An acidic protein surface interrupted by small hydrophobic patches poses a mixed problem: a binder has to cover the nonpolar side chains without stripping water from nearby carboxylates and leaving them unpaired. The target here, a DUF7344 domain-containing protein from Halomicroarcula, presented such a site to a 122-residue nanobody. All structures and outcomes below came from a structural model and are plausible but untested predictions.

Target sequence: MAAQRSEPGPDELPERVVSDFLSADTCRVALSILDERGEPMVVEDLATAVVAARDDVAASDVTDGDRAAVCEELYDEHIPKLTATGVLSYDSMLGTVTLLRRGLVGRGRA

Starting nanobody: QVQLQESGGGSVQAGGSLKLSCAASGRIDKIFLMGWFRQAPGQDREFVATIFSSGRTKYADSVKGRFTISRDNAKNTGYLQMNSLKPEDTAVYYCAALVRLRGGGGTVQRYWGQGTQVTVSS

Here is the predicted structure of the unmutated complex.
């Protein structure tokens, strides 16, 4: 695929794919957190941060149940798609995700 | 592309101390985290400690209060200070690093060291 303005180049994600990721609240919030942190996060810590952001509470007030539910959603629905598209890298030994493509939330990739 | 070299292992009596080092070299843009895992005979590798580039740390419950992980970003080197060692700490200790490669288009990979033996005698 040649790089053209109407189609993404070999290294760019289609706008449709990005829009699909951002349509899920958990996915959008998780990507925003990873982008802001600028470092890998343990998936359970990311889930805590997502709950905290969505519920407007301190991370220490996040219940085990709410964290577990978001963690399951991340593992089952989002991480597989995000890794397959090169948006993030998942390391099963470290239990971490690392954002590989910044700027997806708020501003499209320039 | 990236090599991790552990040092500082050896034999000590229970209650003793050791300090492990892990020097990273190669095509490194950024080391996002460095960590230590250990493996006793017949067991899977077990998490010990990690340190992120931000300075955040995580420890396995079995080593909290006894082990301290640190890093020197300028030297691409991580350290594990192990105090109050117990026979159950006996294992091969492996350094791990999650690295963004220089010139690799943002590629991020985990690398392992070769392992260094730690033996704690009763």
């Amino acid at each position: 695929m040649a790089a053209q303005r109407s189609e993404p180049g070999p290294d760019e994600l289609p706008e449709r794919v990005v829009s699909d990721f951002l349509s899920a609240d958990t996915c959008r919030v998780a990507l925003s957190i990873l982008d802001e942190r600028g470092e890998p996060m343990v998936v359970e810590d990311l889930a805590t941060a997502v709950v905290a952001a969505r519920d407007d509470v301190a991370a220490s007030d996040v219940t085990d149940g709410d964290r577990a539910a978001v963690c399951e959603e991340l593992y089952d629905e989002h991480i597989p798609k995000l890794t397959a598209t090169g948006v993030l890298s998942y390391d099963s030994m470290l239990g971490t995700v690392t954002l590989l493509r910044r700027g997806l939330v708020g501003r499209g990739r320039a | 592309q990236v090599q991790l070299q552990e040092s500082g292992g050896g034999s000590v009596q229970a209650g003793g101390s050791l300090k492990l080092s892990c020097a990273a070299s190669g095509r490194i843009d950024k080391i996002f985290l460095m960590g230590w895992f250990r493996q006793a005979p017949g067991q899977d590798r077990e998490f010990v400690a990690t340190i992120f580039s931000s300075g955040r740390t995580k420890y396995a419950d079995s080593v909290k209060g006894r082990f301290t992980i640190s890093r020197d970003n300028a030297k691409n080197t991580g350290y594990l200070q192990m105090n109050s060692l117990k026979p159950e700490d006996t294992a091969v200790y492996y350094c791990a690093a999650l690295v963004r490669l220089r010139g690799g288009g943002g590629t991020v990979q985990r690398y392992w060291g070769q392992g260094t033996q730690v033996t704690v005698s009763s």

Numbering runs sequentially along each chain rather than by an antibody scheme. Every mutation was made in the binder.

## Design 1: positions 56 and 58

The first design changed arginine 56 to lysine and lysine 58 to arginine, both in CDR2. Arg56 had formed a salt bridge with target Glu39 while lying near target Arg37; Lys58 had touched target Val42 and paired with Asp45. As a result of the exchange, predicted affinity increased, and both mutations were carried forward.

Lys56 now paired with target Asp45, and Arg58 kept its predecessor's partners. Relief of the repulsion from target Arg37 may have helped.

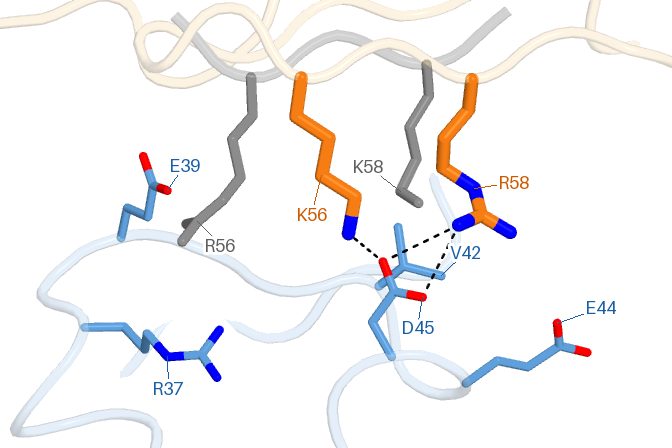
Arginine 56 to lysine and lysine 58 to arginine, with old side chains gray, new ones orange, and target Arg37, Glu39, Val42, Glu44 and Asp45 blue. The close-ups each come from a single predicted structure, whose polar contacts are dashed; the description keeps to bonds found in a majority of the models.

## Design 2: positions 54 and 58

The mutations were serine 54 to aspartate and arginine 58 to tyrosine, in CDR2. Ser54 had grazed target Glu39, and Arg58 had engaged target Val42 and Asp45. Given these changes, the design was expected to bind far more weakly than the best design so far.

It could not be placed reliably on the target. Adding a negative charge and removing a positive one probably suited this acidic patch poorly.

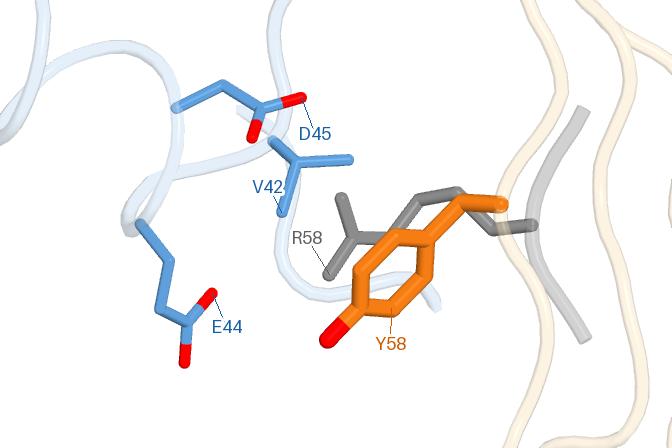
Arginine 58 to tyrosine, with target Val42, Glu44 and Asp45.

## Design 3: positions 98 and 106

CDR3 received leucine 98 to asparagine and glycine 106 to leucine. Leu98 had rested against target Pro40 and Leu94, while Gly106 had brushed target Leu100. Predicted affinity for this design went down sharply, and it was set aside.

No dependable binding mode emerged. A polar amide was probably a poor substitute for leucine against nonpolar side chains, though losing a flexible glycine could also have hurt.

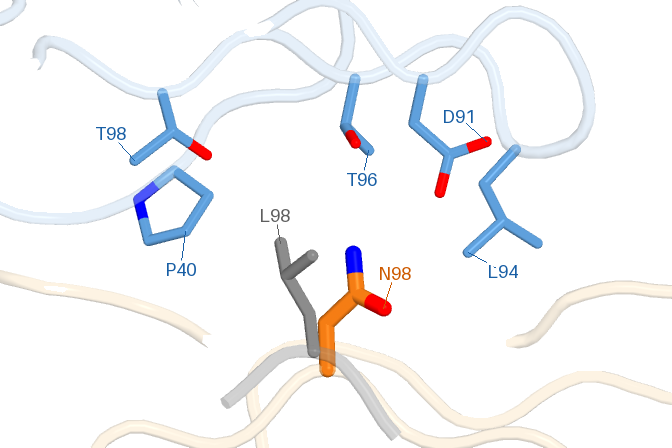
Leucine 98 to asparagine, with target Pro40, Leu94 and Thr96.

## Design 4: positions 98 and 110

This design combined leucine 98 to histidine with arginine 110 to tyrosine, in CDR3. Leu98 had covered target Pro40 and Leu94; Arg110 had lain along target Met93 and Leu94 and formed a salt bridge with Asp91. These mutations on the binder sent predicted binding far below that of the best design so far.

The modelled complex was too uncertain to read. Tyrosine could not have kept the salt bridge, and histidine is more polar than leucine, so either may have contributed.

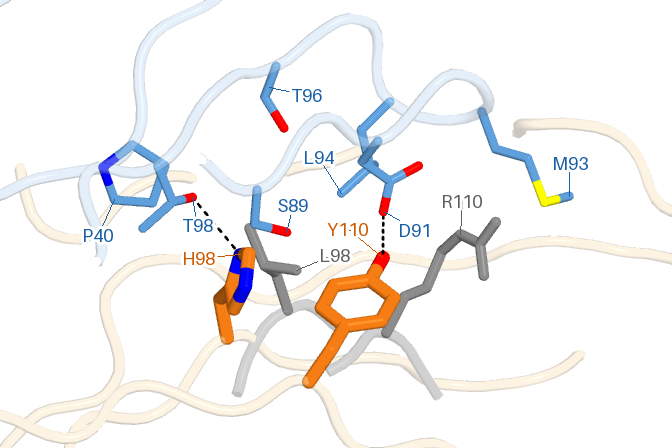
Leucine 98 to histidine and arginine 110 to tyrosine, with target Pro40, Asp91, Met93 and Leu94.

## Design 5: positions 53 and 98

Serine 53 to threonine, in CDR2, accompanied leucine 98 to asparagine. Ser53 had just reached target Glu39, and Leu98 had contacted target Pro40 and Leu94. With both in place, modelled binding fell steeply, and neither was kept.

The binder's position was unresolved. Asn98 had now fared badly alongside two different mutations, making it the likelier cause.

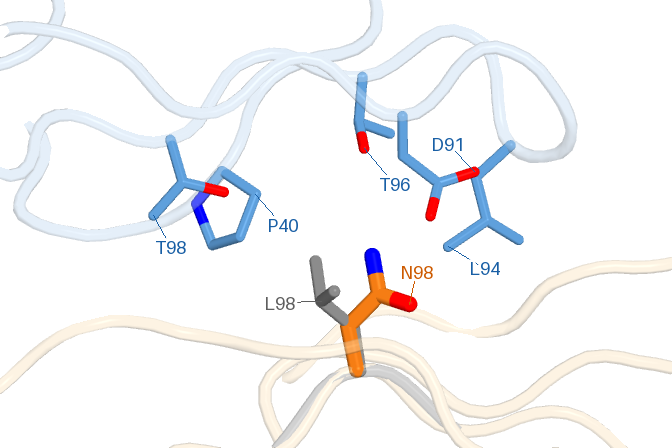
Leucine 98 to asparagine, laid onto the earlier design's pose, with target Pro40, Leu94 and Thr96.

## Design 6: positions 33 and 110

The changes were leucine 33 to methionine, in CDR1, and arginine 110 to isoleucine. Leu33 had touched target Leu94, and Arg110 had spanned target Asp91, Met93 and Leu94. With these introduced, the binder's computed affinity fell a long way, and the design was dropped.

New contacts could not be assigned. Isoleucine offered no charge to target Asp91, a plausible cost, although methionine's share was unknown.

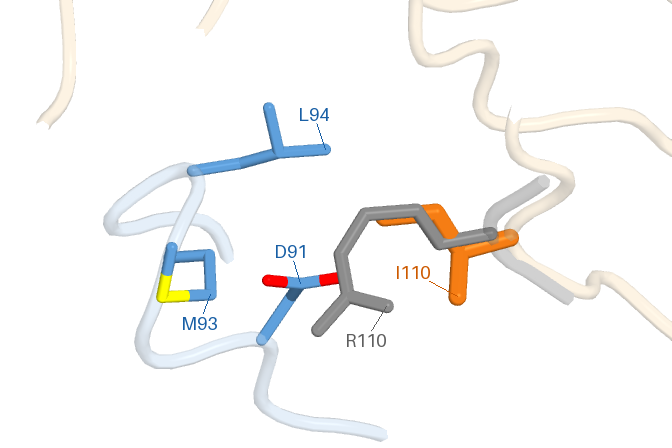
Arginine 110 to isoleucine, with target Asp91, Met93 and Leu94.

## Design 7: positions 32 and 108

CDR1 received phenylalanine 32 to leucine, and CDR3 valine 108 to tryptophan. Phe32 had lain against target Glu39 and Pro40, while Val108 had skimmed target Thr98 and Leu100. As a result of the pair, predicted affinity increased, making this the best design so far.

Leu32 retained the contacts with target Glu39 and Pro40, and Trp108 joined it there. The broad indole probably covered this loop well, perhaps with room made by the smaller leucine.

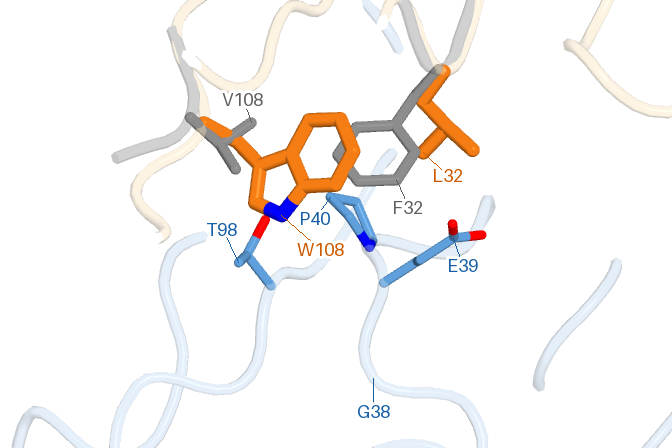
Valine 108 to tryptophan and phenylalanine 32 to leucine, with the old binder laid onto the new pose beside target Gly38, Glu39, Pro40 and Thr98.

## Design 8: positions 32 and 98

This design took leucine 32 to phenylalanine and leucine 98 to proline. Leu32 had touched target Glu39 and Pro40, and Leu98 target Pro40 and Leu94. Given these mutations, it was expected to fall far short of the best design so far in binding.

No trustworthy complex resulted. Proline may have distorted the base of CDR3, and phenylalanine, tolerated earlier, may have crowded the binder's new Trp108.

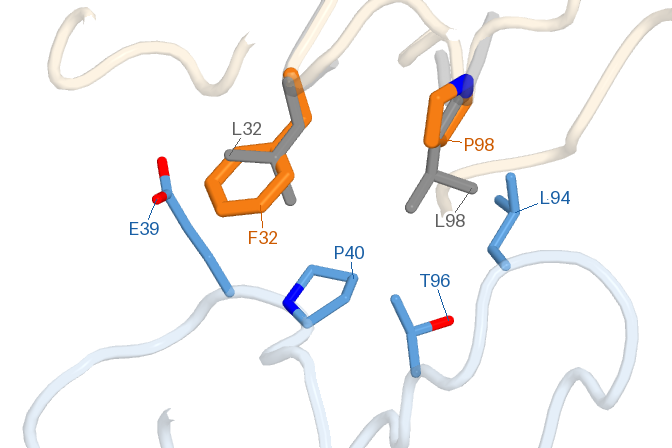
Leucine 32 to phenylalanine and leucine 98 to proline, laid onto the earlier pose, with target Glu39, Pro40 and Leu94.

## Design 9: positions 52 and 58

In CDR2, phenylalanine 52 to tyrosine came with arginine 58 to proline. By this stage Phe52 sat against target Val42, and Arg58 paired with target Glu44. Predicted affinity for the design went down heavily, so it was discarded.

Its placement was uncertain. Proline removed a charge and constrained the backbone, which seemed more disruptive than tyrosine's added hydroxyl, though the two were not separated.

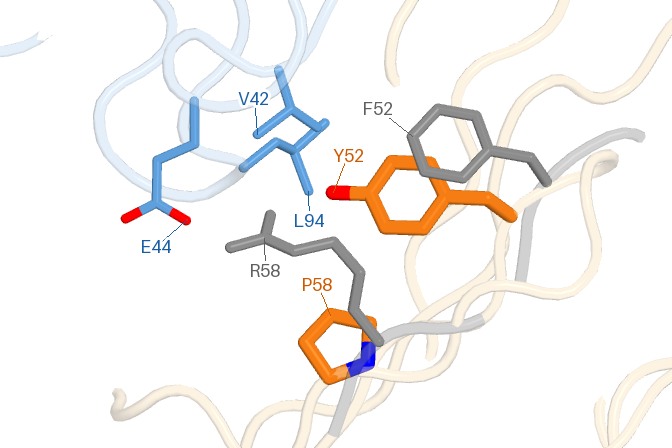
Phenylalanine 52 to tyrosine and arginine 58 to proline, with target Val42, Glu44 and Leu94.

## Design 10: positions 30 and 58

Lysine 30 to proline, in CDR1, was combined with arginine 58 to asparagine. The old residues had formed salt bridges with target Glu39 and Glu44, respectively. This pair on the binder put expected binding far below the best design so far.

The model settled on no clear arrangement. Both glutamates stood to lose a positive partner, which could explain the drop.

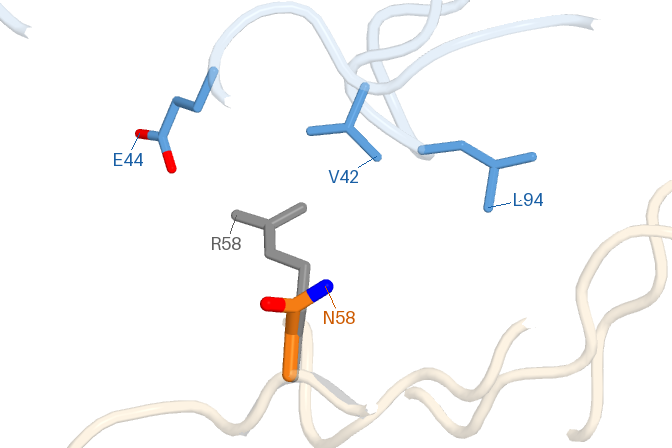
Arginine 58 to asparagine, laid onto the earlier pose, with target Val42, Glu44 and Leu94.

## Design 11: positions 32 and 98

The mutations were leucine 32 to valine and leucine 98 to arginine. Both leucines had met target Pro40, with Leu32 also reaching target Glu39 and Leu98 target Leu94. With these in place, predicted binding fell greatly, and the leucines were retained.

There was no reliable interface to inspect. Even on an acidic target, arginine probably fitted this nonpolar spot badly, and valine may have been too short.

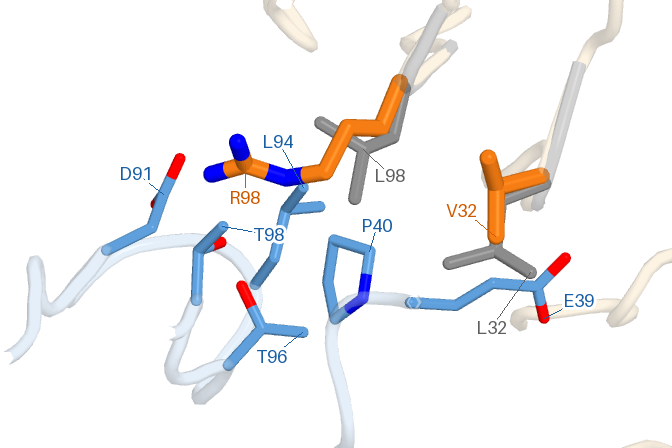
Leucine 98 to arginine and leucine 32 to valine, laid onto the earlier pose, with target Glu39, Pro40, Asp91 and Leu94.

## Design 12: positions 52 and 54

CDR2 received phenylalanine 52 to aspartate and serine 54 to asparagine. Phe52 had leaned on target Val42, while Ser54 by now had no consistent partner. With these introduced, the binder's modelled affinity rose, and this became the best design so far.

Asp52 lay near the like-charged target Asp45, and Asn54 made no lasting contact, so their own contacts did not explain the gain. Binder Leu33 newly reached target Val42, suggesting that removing the ring let the surfaces settle differently.

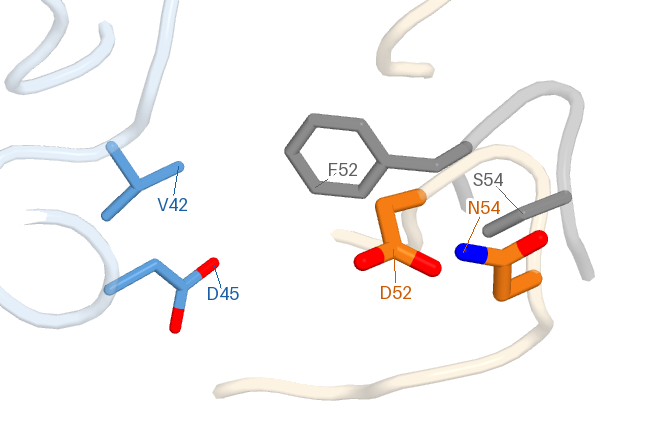
Phenylalanine 52 to aspartate and serine 54 to asparagine, with target Val42 and Asp45.

## Design 13: positions 58 and 110

This design changed arginine 58 to lysine and arginine 110 to threonine. Arg58 had engaged target Val42 and Glu44, and Arg110 target Asp91, Met93 and Leu94. As a result, predicted affinity decreased, and both arginines stayed.

Lys58 kept the salt bridge but lost target Val42. Thr110 still touched target Leu94, but lost Met93 and held Asp91 by a hydrogen bond instead of a salt bridge. Binder Leu98 also shifted from target Leu94 to Thr96. Thinner hydrophobic coverage and the missing charge pair probably accounted for the decline.

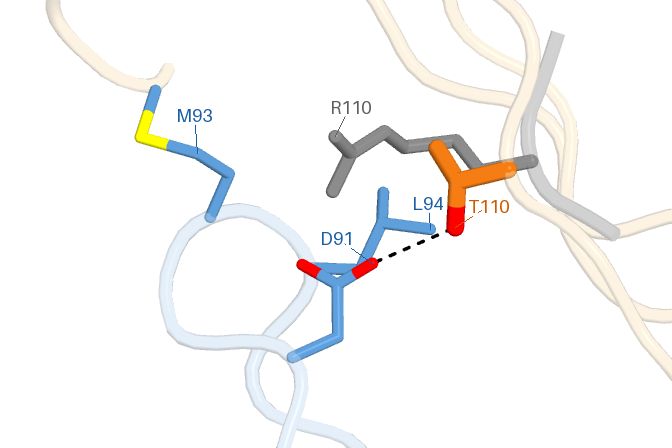
Arginine 110 to threonine, with target Asp91, Met93 and Leu94.

## Design 14: positions 34 and 104

Methionine 34 to phenylalanine, in CDR1, accompanied glycine 104 to proline, in CDR3. Neither old residue had made persistent contact with the target. Given these changes, the design was expected to roughly equal the best design so far in binding, and it was not adopted.

The new residues also stayed off the interface, which probably explained the indifference.

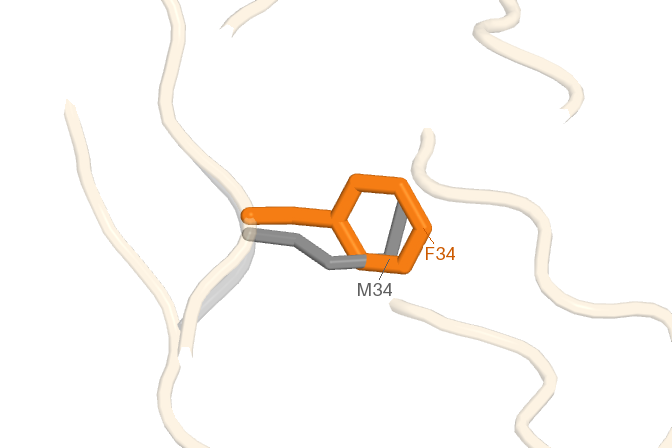
Methionine 34 to phenylalanine, with no target residue near enough to draw.

## Design 15: positions 32 and 110

The changes were leucine 32 to tyrosine and arginine 110 to lysine. Leu32 had rested on target Pro40, and Arg110 on target Asp91, Met93 and Leu94. Predicted affinity for this design went down sharply, and neither mutation was kept.

Tyr32 touched target Glu39, Pro40 and Met41 and hydrogen-bonded to the backbone of Pro40 and Val42. Lys110 preserved the salt bridge and the contact with target Leu94 but lost Met93. That loss may have mattered, but the contacts did not explain so large a fall.

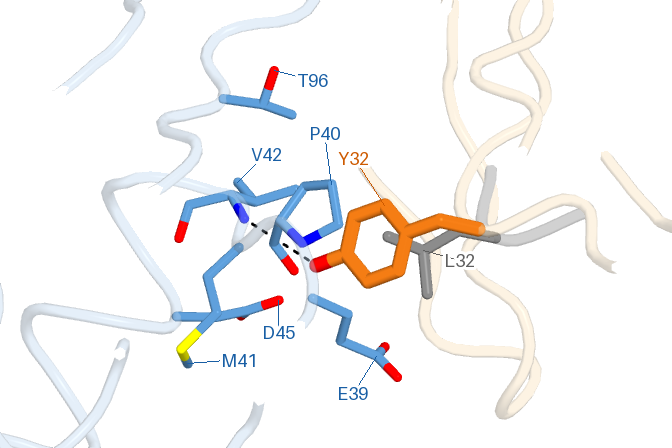
Leucine 32 to tyrosine, with target Glu39, Pro40, Met41 and Val42.

## Design 16: positions 58 and 110

Arginine 58 to glutamine came with arginine 110 to tryptophan. The arginines had paired with target Glu44 and Asp91, respectively, while covering neighbouring nonpolar residues. These mutations on the binder left computed binding far below the best design so far.

The binding geometry remained undefined. Neither neutral replacement could form a salt bridge, a likely reason for the loss.

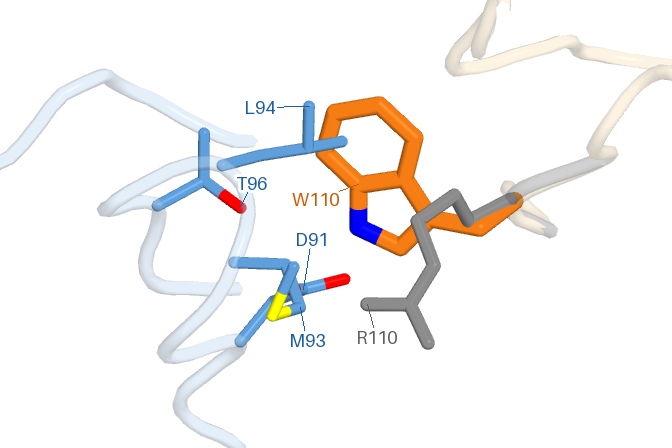
Arginine 110 to tryptophan, laid onto the earlier pose, with target Asp91, Met93, Leu94 and Thr96.

## Design 17: positions 56 and 108

Lysine 56 to arginine and tryptophan 108 to valine restored two starting residues. Lys56 had paired with target Asp45, and Trp108 had covered target Glu39 and Pro40. With the reversions in place, predicted binding fell steeply, and they were rejected.

The binder could no longer be positioned with confidence, although both residues had been tolerated at the start. Having lost its phenylalanines at 32 and 52, it may have come to depend on the tryptophan.

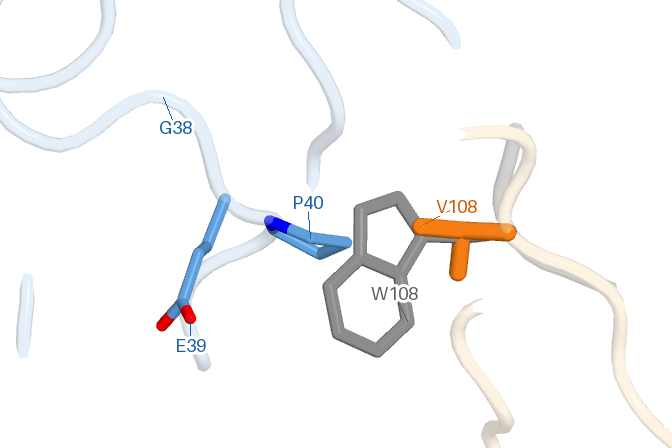
Tryptophan 108 to valine, laid onto the earlier pose, with target Gly38, Glu39 and Pro40.

## What the predictions favored

Design 12 was the best overall, with a confidently modelled interface and predicted binding far above the start. It carried Leu32, Asp52, Asn54, Lys56, Arg58 and Trp108.

Final sequence: QVQLQESGGGSVQAGGSLKLSCAASGRIDKILLMGWFRQAPGQDREFVATIDSNGKTRYADSVKGRFTISRDNAKNTGYLQMNSLKPEDTAVYYCAALVRLRGGGGTWQRYWGQGTQVTVSS

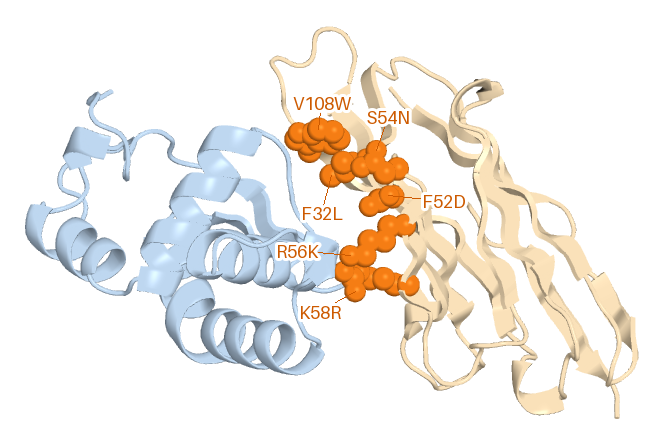
The final complex, with the target pale blue, the binder pale orange, and side chains that differ from the start as orange spheres.

The predictions favored nonpolar cover for the target's hydrophobic spots: binder Leu32, Leu98 and Trp108 over target Pro40, binder Leu33 on target Val42, and framework Phe37 and Trp112, assisted by Arg45, around target Met93. They also favored positive partners for the carboxylates, with binder Lys30, Lys56, Arg58 and Arg110 meeting target Glu39, Asp45, Glu44 and Asp91, respectively. Arginine appeared best at 58 and 110, where it supplied both charge and packing.

They disfavored designs with polar, charged or proline residues at binder position 98, or neutral ones at 58 or 110, although every mutation came paired, so individual effects remained inferences. Neither extra contacts nor charge matching was a sufficient guide: the design with the well-connected Tyr32 was predicted to bind far worse, while the one placing Asp52 beside a target carboxylate was predicted to bind better.